# Fitting a nanobody to a Bacillaceae DNA-entry nuclease

How does a binder grip a surface where oily side chains lie among hydroxyls, amides and positive charges? It must cover the nonpolar patches while replacing the hydrogen bonds that polar groups lose when water is displaced. The helices and adjoining loop of this site on a Bacillaceae DNA-entry nuclease pose that problem for a 121-residue nanobody. All structures and changes in binding here come from computation, not measurement.

Target sequence: MEVQYDAQDRMKYHPDYHPNHKKPYTTRELAYICKYYGFGKVKGVALSLGRTETTIRQLVNVLRKNETFEKYKAMGE

Starting nanobody: QVQLVESGGGLVQAGGSLRLSCAASGFSIRNYIGHWYRQAPGKEREWVAAIDPGGGETHYADSVKGRFTISRDNAKNTVYLQMNSLKPEDTAVYYCNVERFSATARLTSYWGQGTQVTVSA

Folding the sequences together gives this model.
């Protein structure tokens, strides 16, 4: 399967790169995401977790909207 | 009907212990992150503890580390909070929350009604 990118230069879903794309999130993943999201490392975080950058950004939007982002960030300390 | 019901709250002297239970019905907590929160009078609700769906990872607010232990029994569909060495500042309504973020970042979250914990000096 060929690697493809969207208009924002984000890798589209690819089964070899995103094995966790279809799985719910764990506390470990949420803490890791929230710890590193603010450092501009979203591409690296997404790849490390086997998830697309787009879904990581969607998740962070949800965590900020439900006011739990800082909670999970603190868990990663 | 989906619900969470907390129990085990009450009045206890400082230095005492209580064990809170949060029993779920109408759904399985197996894939949910478990949480305890508390709200003291005149204060905003604060997070206390979290436990992974499988029970292998736990996290605590600094104010309760070493004194409180979160646990779960998925077969009994229940989340627990063991509270030891209680202090008057632990006085609050304690709320159970479970939440799950799906693969597409869809949030499902349920809250209990809360149980009062009062710690006397």
């Amino acid at each position: 399967m060929e690697v493809q990118y969207d208009a924002q230069d984000r890798m589209k879903y690819h089964p070899d790169y995103h094995p966790n794309h279809k799985k719910p999130y764990t506390t470990r993943e949420l803490a890791y995401i929230c710890k590193y999201y603010g450092f501009g490392k979203v591409k690296g975080v997404a790849l490390s977790l086997g998830r697309t950058e787009t879904t990581i950004r969607q998740l962070v939007n949800v965590l900020r909207k439900n006011e739990t982002f800082e909670k999970y960030k603190a868990m990663g300390e | 009907q989906v619900q969470l019901v907390e129990s085990g709250g009450g009045l206890v002297q400082a230095g005492g212990s209580l064990r809170l239970s949060c029993a779920a019905s109408g759904f399985s907590i197996r894939n949910y992150i478990g949480h305890w929160y508390r709200q003291a009078p005149g204060k905003e609700r604060e997070w206390v503890a979290a436990i992974d769906p499988g029970g292998g990872e736990t996290h605590y607010a600094d104010s309760v580390k070493g004194r409180f232990t979160i646990s779960r029994d998925n077969a009994k569909n229940t989340v627990y909070l063991q509270m030891n060495s209680l202090k008057p500042e632990d006085t609050a309504v304690y709320y159970c929350n479970v939440e799950r973020f799906s693969a597409t970042a869809r949030l499902t979250s349920y809250w209990g009604q809360g149980t009062q914990v009062t710690v006397s000096a």

Numbering runs sequentially along each chain, not by an antibody scheme. Residues belong to the binder unless labelled as the target's, and CDR1 to CDR3 are its variable loops. Each trial mutates the reference, the best design so far, and is judged against it.

## Trial 1: H59N

H59 in CDR2 rests against target M75. Does replacing it with asparagine compromise binding?

Prediction: Yes, binding is compromised. The variant cannot be placed reliably on the target, so its contacts are unknown. A small amide may cover methionine less well than a ring does.

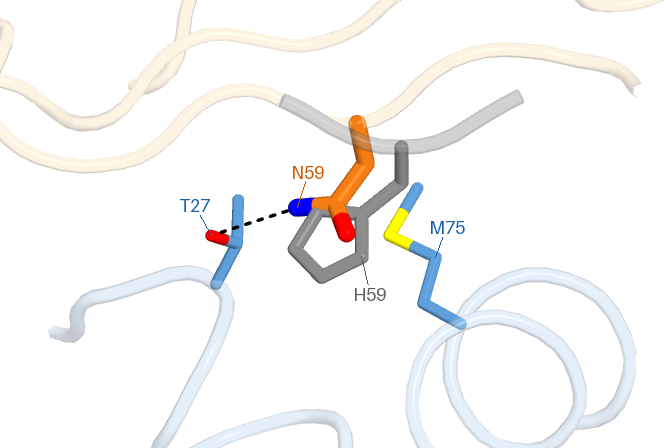
H59N beside target T27 and M75, with the old side chain gray, the new one orange and target residues blue. Here and below, any dashes link polar atoms that lie close in one sampled model; only those that persist from model to model count as bonds in the text.

## Trial 2: A50G

A50 in CDR2 also touches target M75. Is glycine a neutral change for binding?

Prediction: No, it is detrimental. The bound arrangement is uncertain. Glycine removes a methyl group and loosens the backbone, and either could be costly.

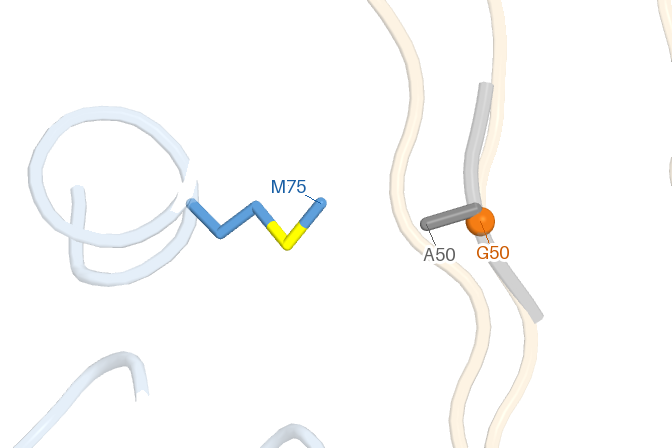
A50G with target M75.

## Trial 3: I33Y

I33 in CDR1 lies against target T27 and Y72. Is a tyrosine variant worse at binding than the reference?

Prediction: Yes, it is worse. No dependable model of the complex emerges, but the aromatic ring may be too bulky for this space.

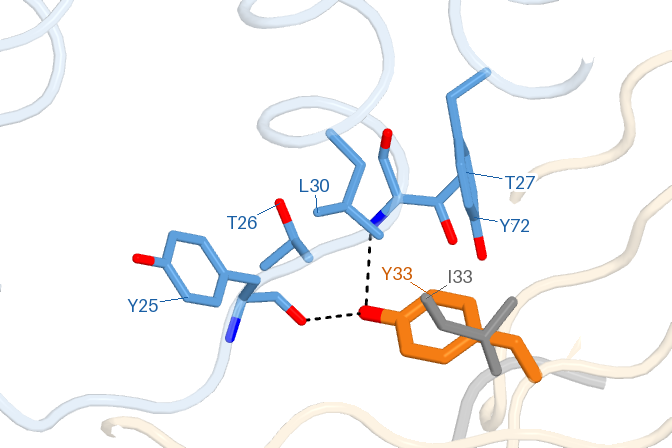
I33Y among target Y25, T26, T27, L30 and Y72.

## Trial 4: E57I

E57 in CDR2 leans on target R28. How would binding shift with isoleucine here?

Prediction: It would probably strengthen, and E57I joins the reference. I57 still touches target R28. The glutamate shows no salt bridge to it, so a nonpolar side chain may do better by meeting the arginine's hydrocarbon stem.

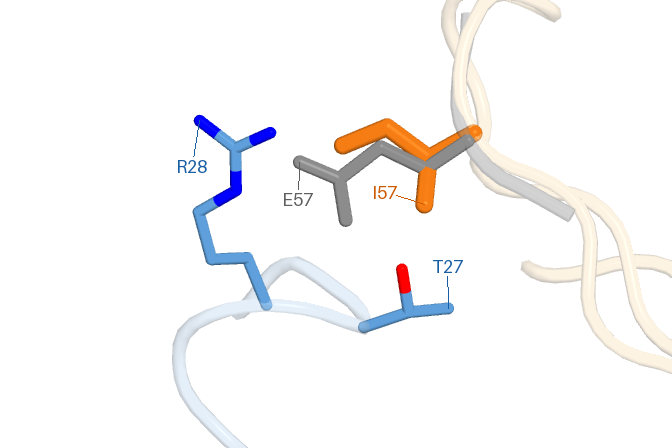
E57I with target T27 and R28.

## Trial 5: D52E

D52 in CDR2 touches target T27. Does a variant with the longer glutamate outperform the reference at binding?

Prediction: No, they perform alike, and D52 stays. E52 contacts target T26 and T27, hydrogen bonding to the latter's side chain and backbone. Aspartate makes those same bonds in the starting design, so they may represent little real gain.

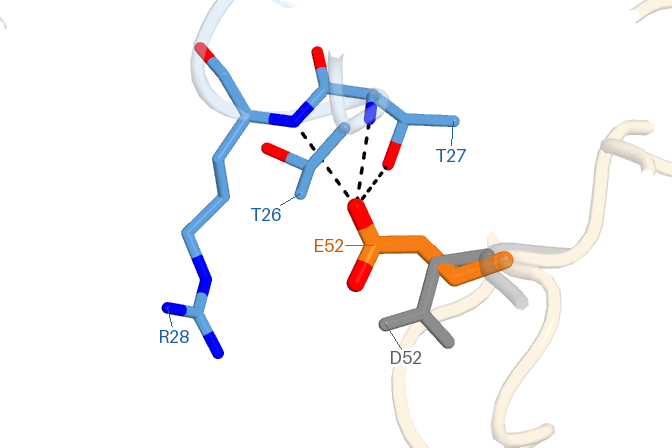
D52E with target T26, T27 and R28.

## Trial 6: L107M

L107 in CDR3 sits against target N66. What would methionine here do to complex formation?

Prediction: Complex formation is strongly disfavoured. The new contacts cannot be assigned with confidence. Both residues are hydrophobic, which suggests that leucine's branched shape matters.

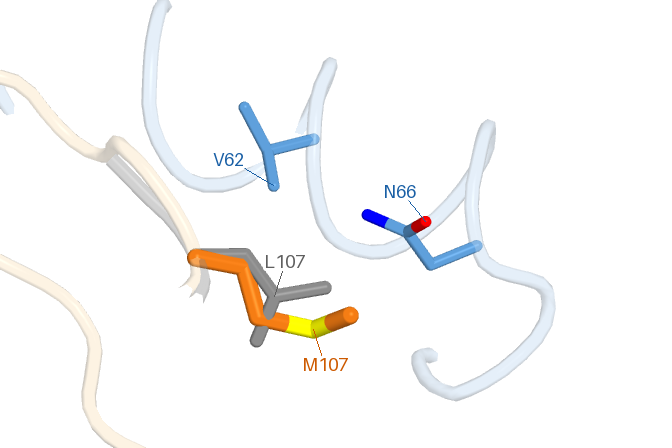
L107M with target V62 and N66.

## Trial 7: R100Y

R100 in CDR3 only grazes target P24. Does tyrosine here compromise binding?

Prediction: It does not; it strengthens it, and R100Y is carried forward with E57I. Y100 settles against target P24, although F101 loses contact with target V62. Aromatic faces pair well with proline rings, a likely source of the gain.

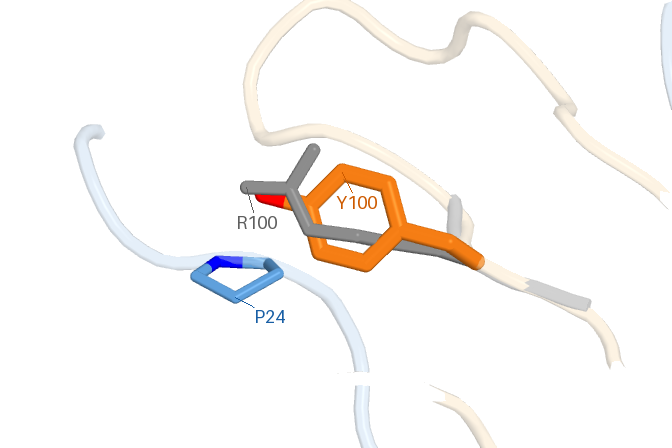
R100Y with target P24.

## Trial 8: F101Y

F101 in CDR3 nestles among target Y25, L30, L59, L63 and Y72, and its backbone hydrogen bonds to that of target Y25. Is tyrosine a neutral change for binding?

Prediction: Yes, it is neutral, so F101 stays. Y101 keeps the backbone bond, trades target Y72 for target V62 and hydrogen bonds to target N66 and T68. H59 loses a contact with target T27. The new bonds may merely repay the cost of taking a hydroxyl out of water.

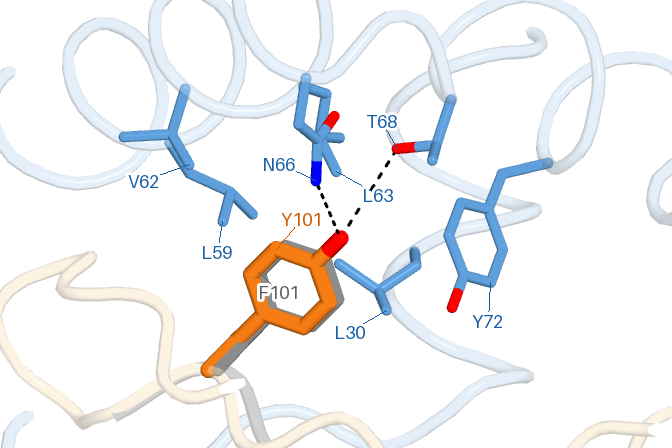
F101Y among target L30, L59, V62, L63, N66, T68 and Y72.

## Trial 9: N97Y

N97 in CDR3 has no consistent contact with the target. Does a tyrosine variant bind worse than the reference?

Prediction: Yes, it binds worse. Y97 just brushes target N66. F101 regains target V62, but both H35 and F101 lose packing against target Y72, and A50 parts from target M75. The added bulk may nudge the interface out of register.

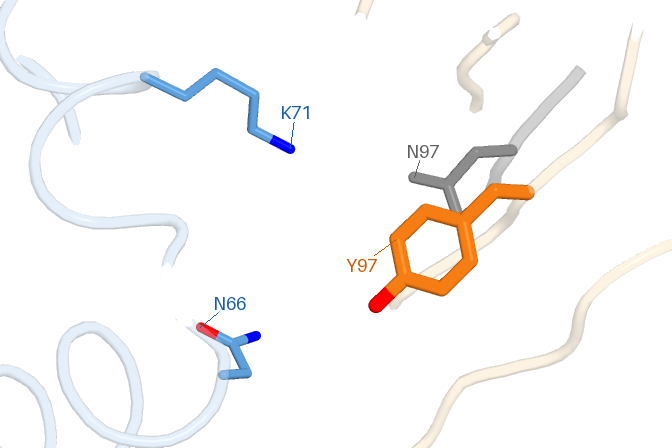
N97Y with target N66 and K71.

## Trial 10: D52Q

In the current reference, D52 touches target T26 and T27 and hydrogen bonds to the latter's backbone and side chain. How would binding shift with glutamine?

Prediction: It would likely weaken. Q52 retains only the side-chain bond to target T27. Since the similarly sized glutamate is tolerated in trial 5, losing the negative charge may be the problem.

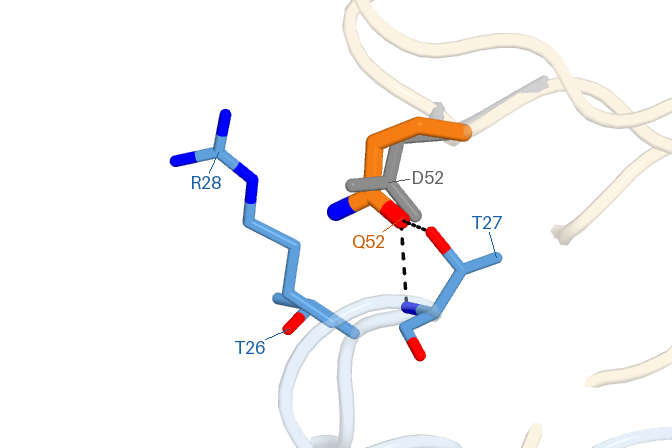
D52Q with target T26, T27 and R28.

## Trial 11: P53N

P53 in CDR2 makes no lasting contact with the target. Does an asparagine variant outperform the reference at binding?

Prediction: Yes, it outperforms, and P53N joins E57I and R100Y. N53 has no regular partner either, but E99 gains a hydrogen bond to target N66 and L107 reaches target V62. Local contacts do not explain the result; removing proline may let the nanobody seat differently.

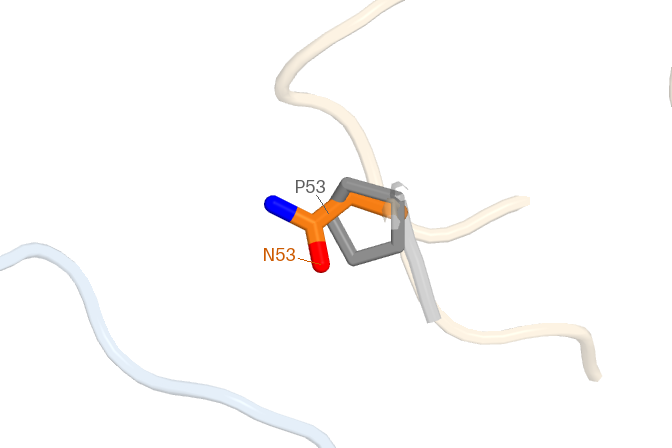
P53N, with no target residue near enough to be drawn.

## Trial 12: I33V

I33 now rests against target T27. What would valine, one carbon smaller, do to complex formation?

Prediction: Complex formation is strongly disfavoured. V33 only skims target T27 and Y72, and the links from E99 to target N66 and L107 to target V62 disappear. Together with I33Y, this suggests a space closely sized for isoleucine.

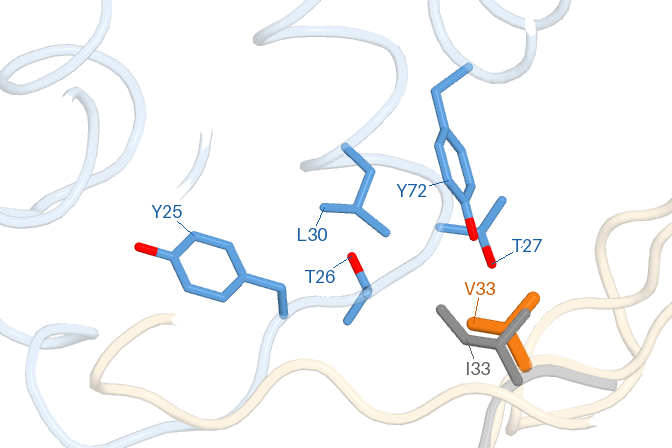
I33V among target Y25, T26, T27, L30 and Y72.

## Trial 13: D52E

D52, now next to N53, touches target T26 and T27 and hydrogen bonds to the latter's backbone. Does glutamate compromise binding in this setting?

Prediction: Yes, binding is compromised. E52 touches target T27 but loses the hydrogen bond and the contact with target T26. The reference has acquired R100Y and P53N since trial 5, and may no longer accommodate the longer acid.

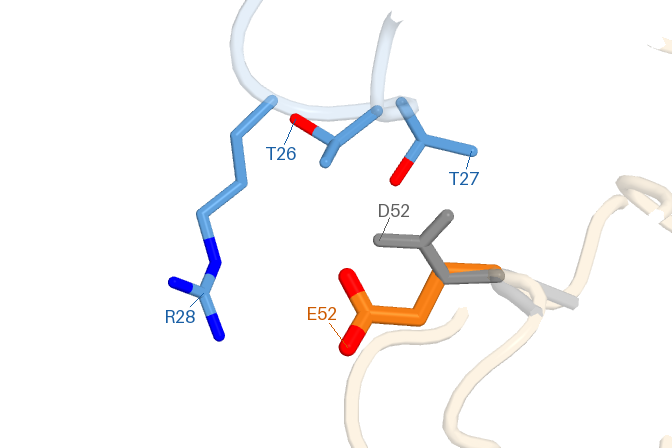
D52E beside target T26, T27 and R28.

## Trial 14: L107G

L107 lies against target V62 and N66. Is glycine a neutral change for binding?

Prediction: No, it is highly detrimental. G107 scarcely reaches target V62. F101 gains target V62 and A103 gains target T55, but E99 loses its bond to target N66, A103 leaves target K23 and A105 leaves target Q58. Leucine probably braces CDR3 as well as covering the target helix.

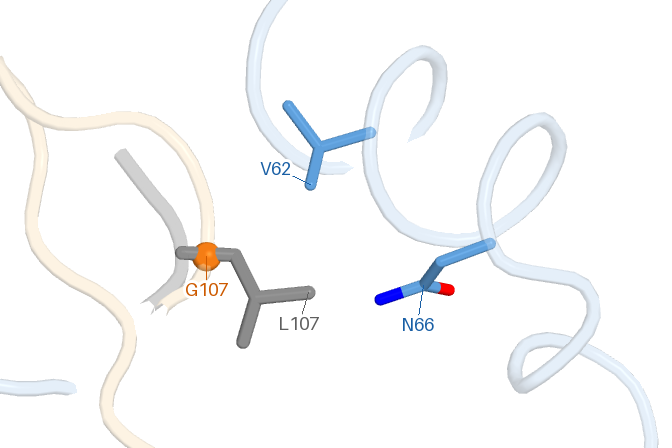
L107G with target V62 and N66.

## Trial 15: S102D

S102 in CDR3 lightly brushes target P24 and Y25. Is an aspartate variant worse at binding than the reference?

Prediction: Yes, far worse. D102 makes the same faint contacts, while E99 loses its bond to target N66 and L107 leaves target V62. The direct contacts offer no explanation, though an unpaired charge may disturb the loop.

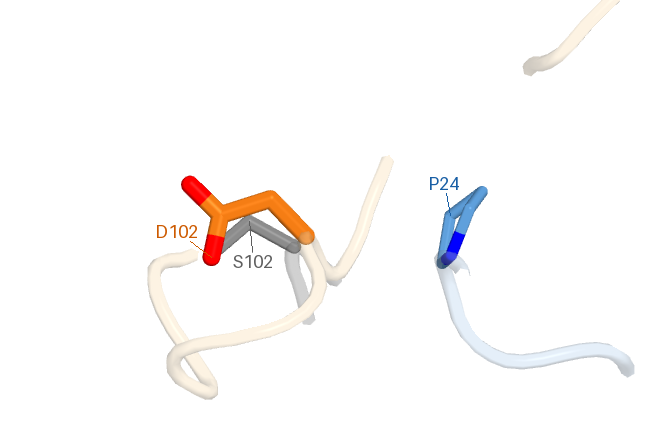
S102D with target P24.

## Trial 16: D52R

D52 meets target T26 and T27, with a hydrogen bond to the latter's backbone. How would binding shift with arginine?

Prediction: It would likely weaken sharply. The variant has no trustworthy placement. Arginine's side chain cannot accept a backbone NH hydrogen bond, and nearby target R28 may repel it.

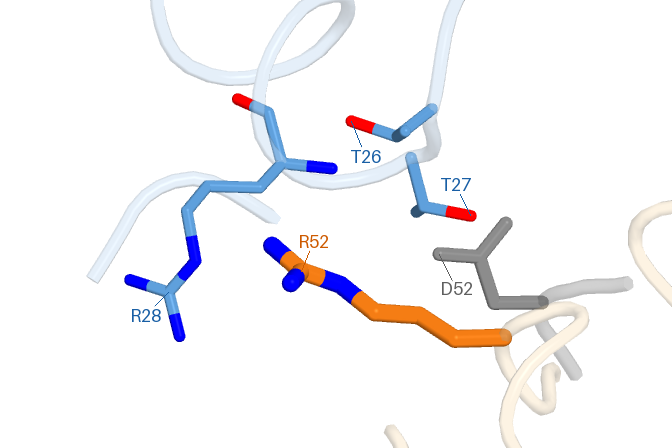
D52R with target T26, T27 and R28.

## Trial 17: H59Q

H59 now hydrogen bonds to target T27 and rests against target M75. Does a glutamine variant outperform the reference at binding?

Prediction: No, it underperforms by a wide margin. Q59 still touches target M75 and bonds to its backbone, but abandons target T27. F101 gains target V62 while L107 loses it, and E99 loses its bond to target N66. As with H59N, an amide seems a poor substitute for histidine's ring.

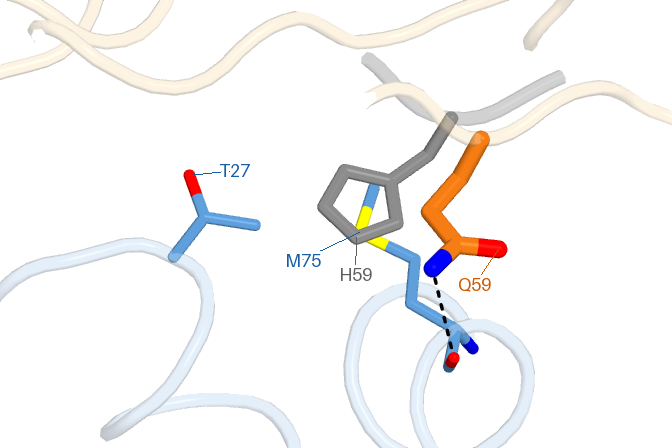
H59Q with target T27 and M75.

## Trial 18: D52S

D52 contacts target T26 and T27 and bonds to the latter's backbone. What would serine here do to complex formation?

Prediction: Complex formation is strongly disfavoured. The bound geometry is unresolved. Serine is uncharged and may be too short to reach aspartate's partners.

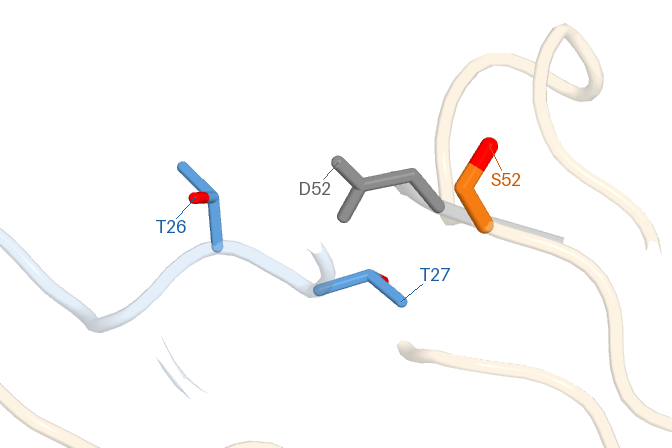
D52S with target T26 and T27.

## The resulting design

The best design carries P53N, E57I and R100Y. It is predicted to bind far better than the starting nanobody, and its interface is modelled with confidence.

Final sequence: QVQLVESGGGLVQAGGSLRLSCAASGFSIRNYIGHWYRQAPGKEREWVAAIDNGGGITHYADSVKGRFTISRDNAKNTVYLQMNSLKPEDTAVYYCNVEYFSATARLTSYWGQGTQVTVSA

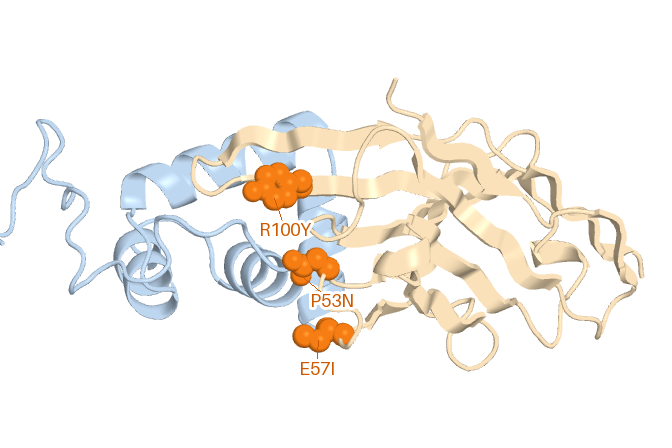
The final complex, with the target pale blue, the binder pale orange and the side chains changed by P53N, E57I and R100Y as orange spheres.

## What this target wants from a binder

The predictions favour an aromatic residue at 101, phenylalanine or tyrosine, in the hollow lined by target Y25, L30, L59 and L63. Beside it, H35, Y37 and E99 form a polar network around target K71 and Y72, including a salt bridge from E99 to the lysine, while W47 covers target K71 and M75. These supporting residues are not mutated, so their importance is inferred from contacts alone.

Around this centre, the models favour a close fit: isoleucine at 33 against target T27, alanine at 50 and histidine at 59 against target M75, and leucine at 107 against target V62 and N66. Position 52 does best with an acid facing target T27, most dependably aspartate. Predicted gains come from nonpolar I57 against target R28, aromatic Y100 against target P24 and, apparently indirectly, asparagine in place of proline at 53.

The predictions argue against resizing 33, glycine at 50 or 107, methionine at 107, amides at 59, neutral or positive residues at 52, a bulky ring at 97 and aspartate at 102.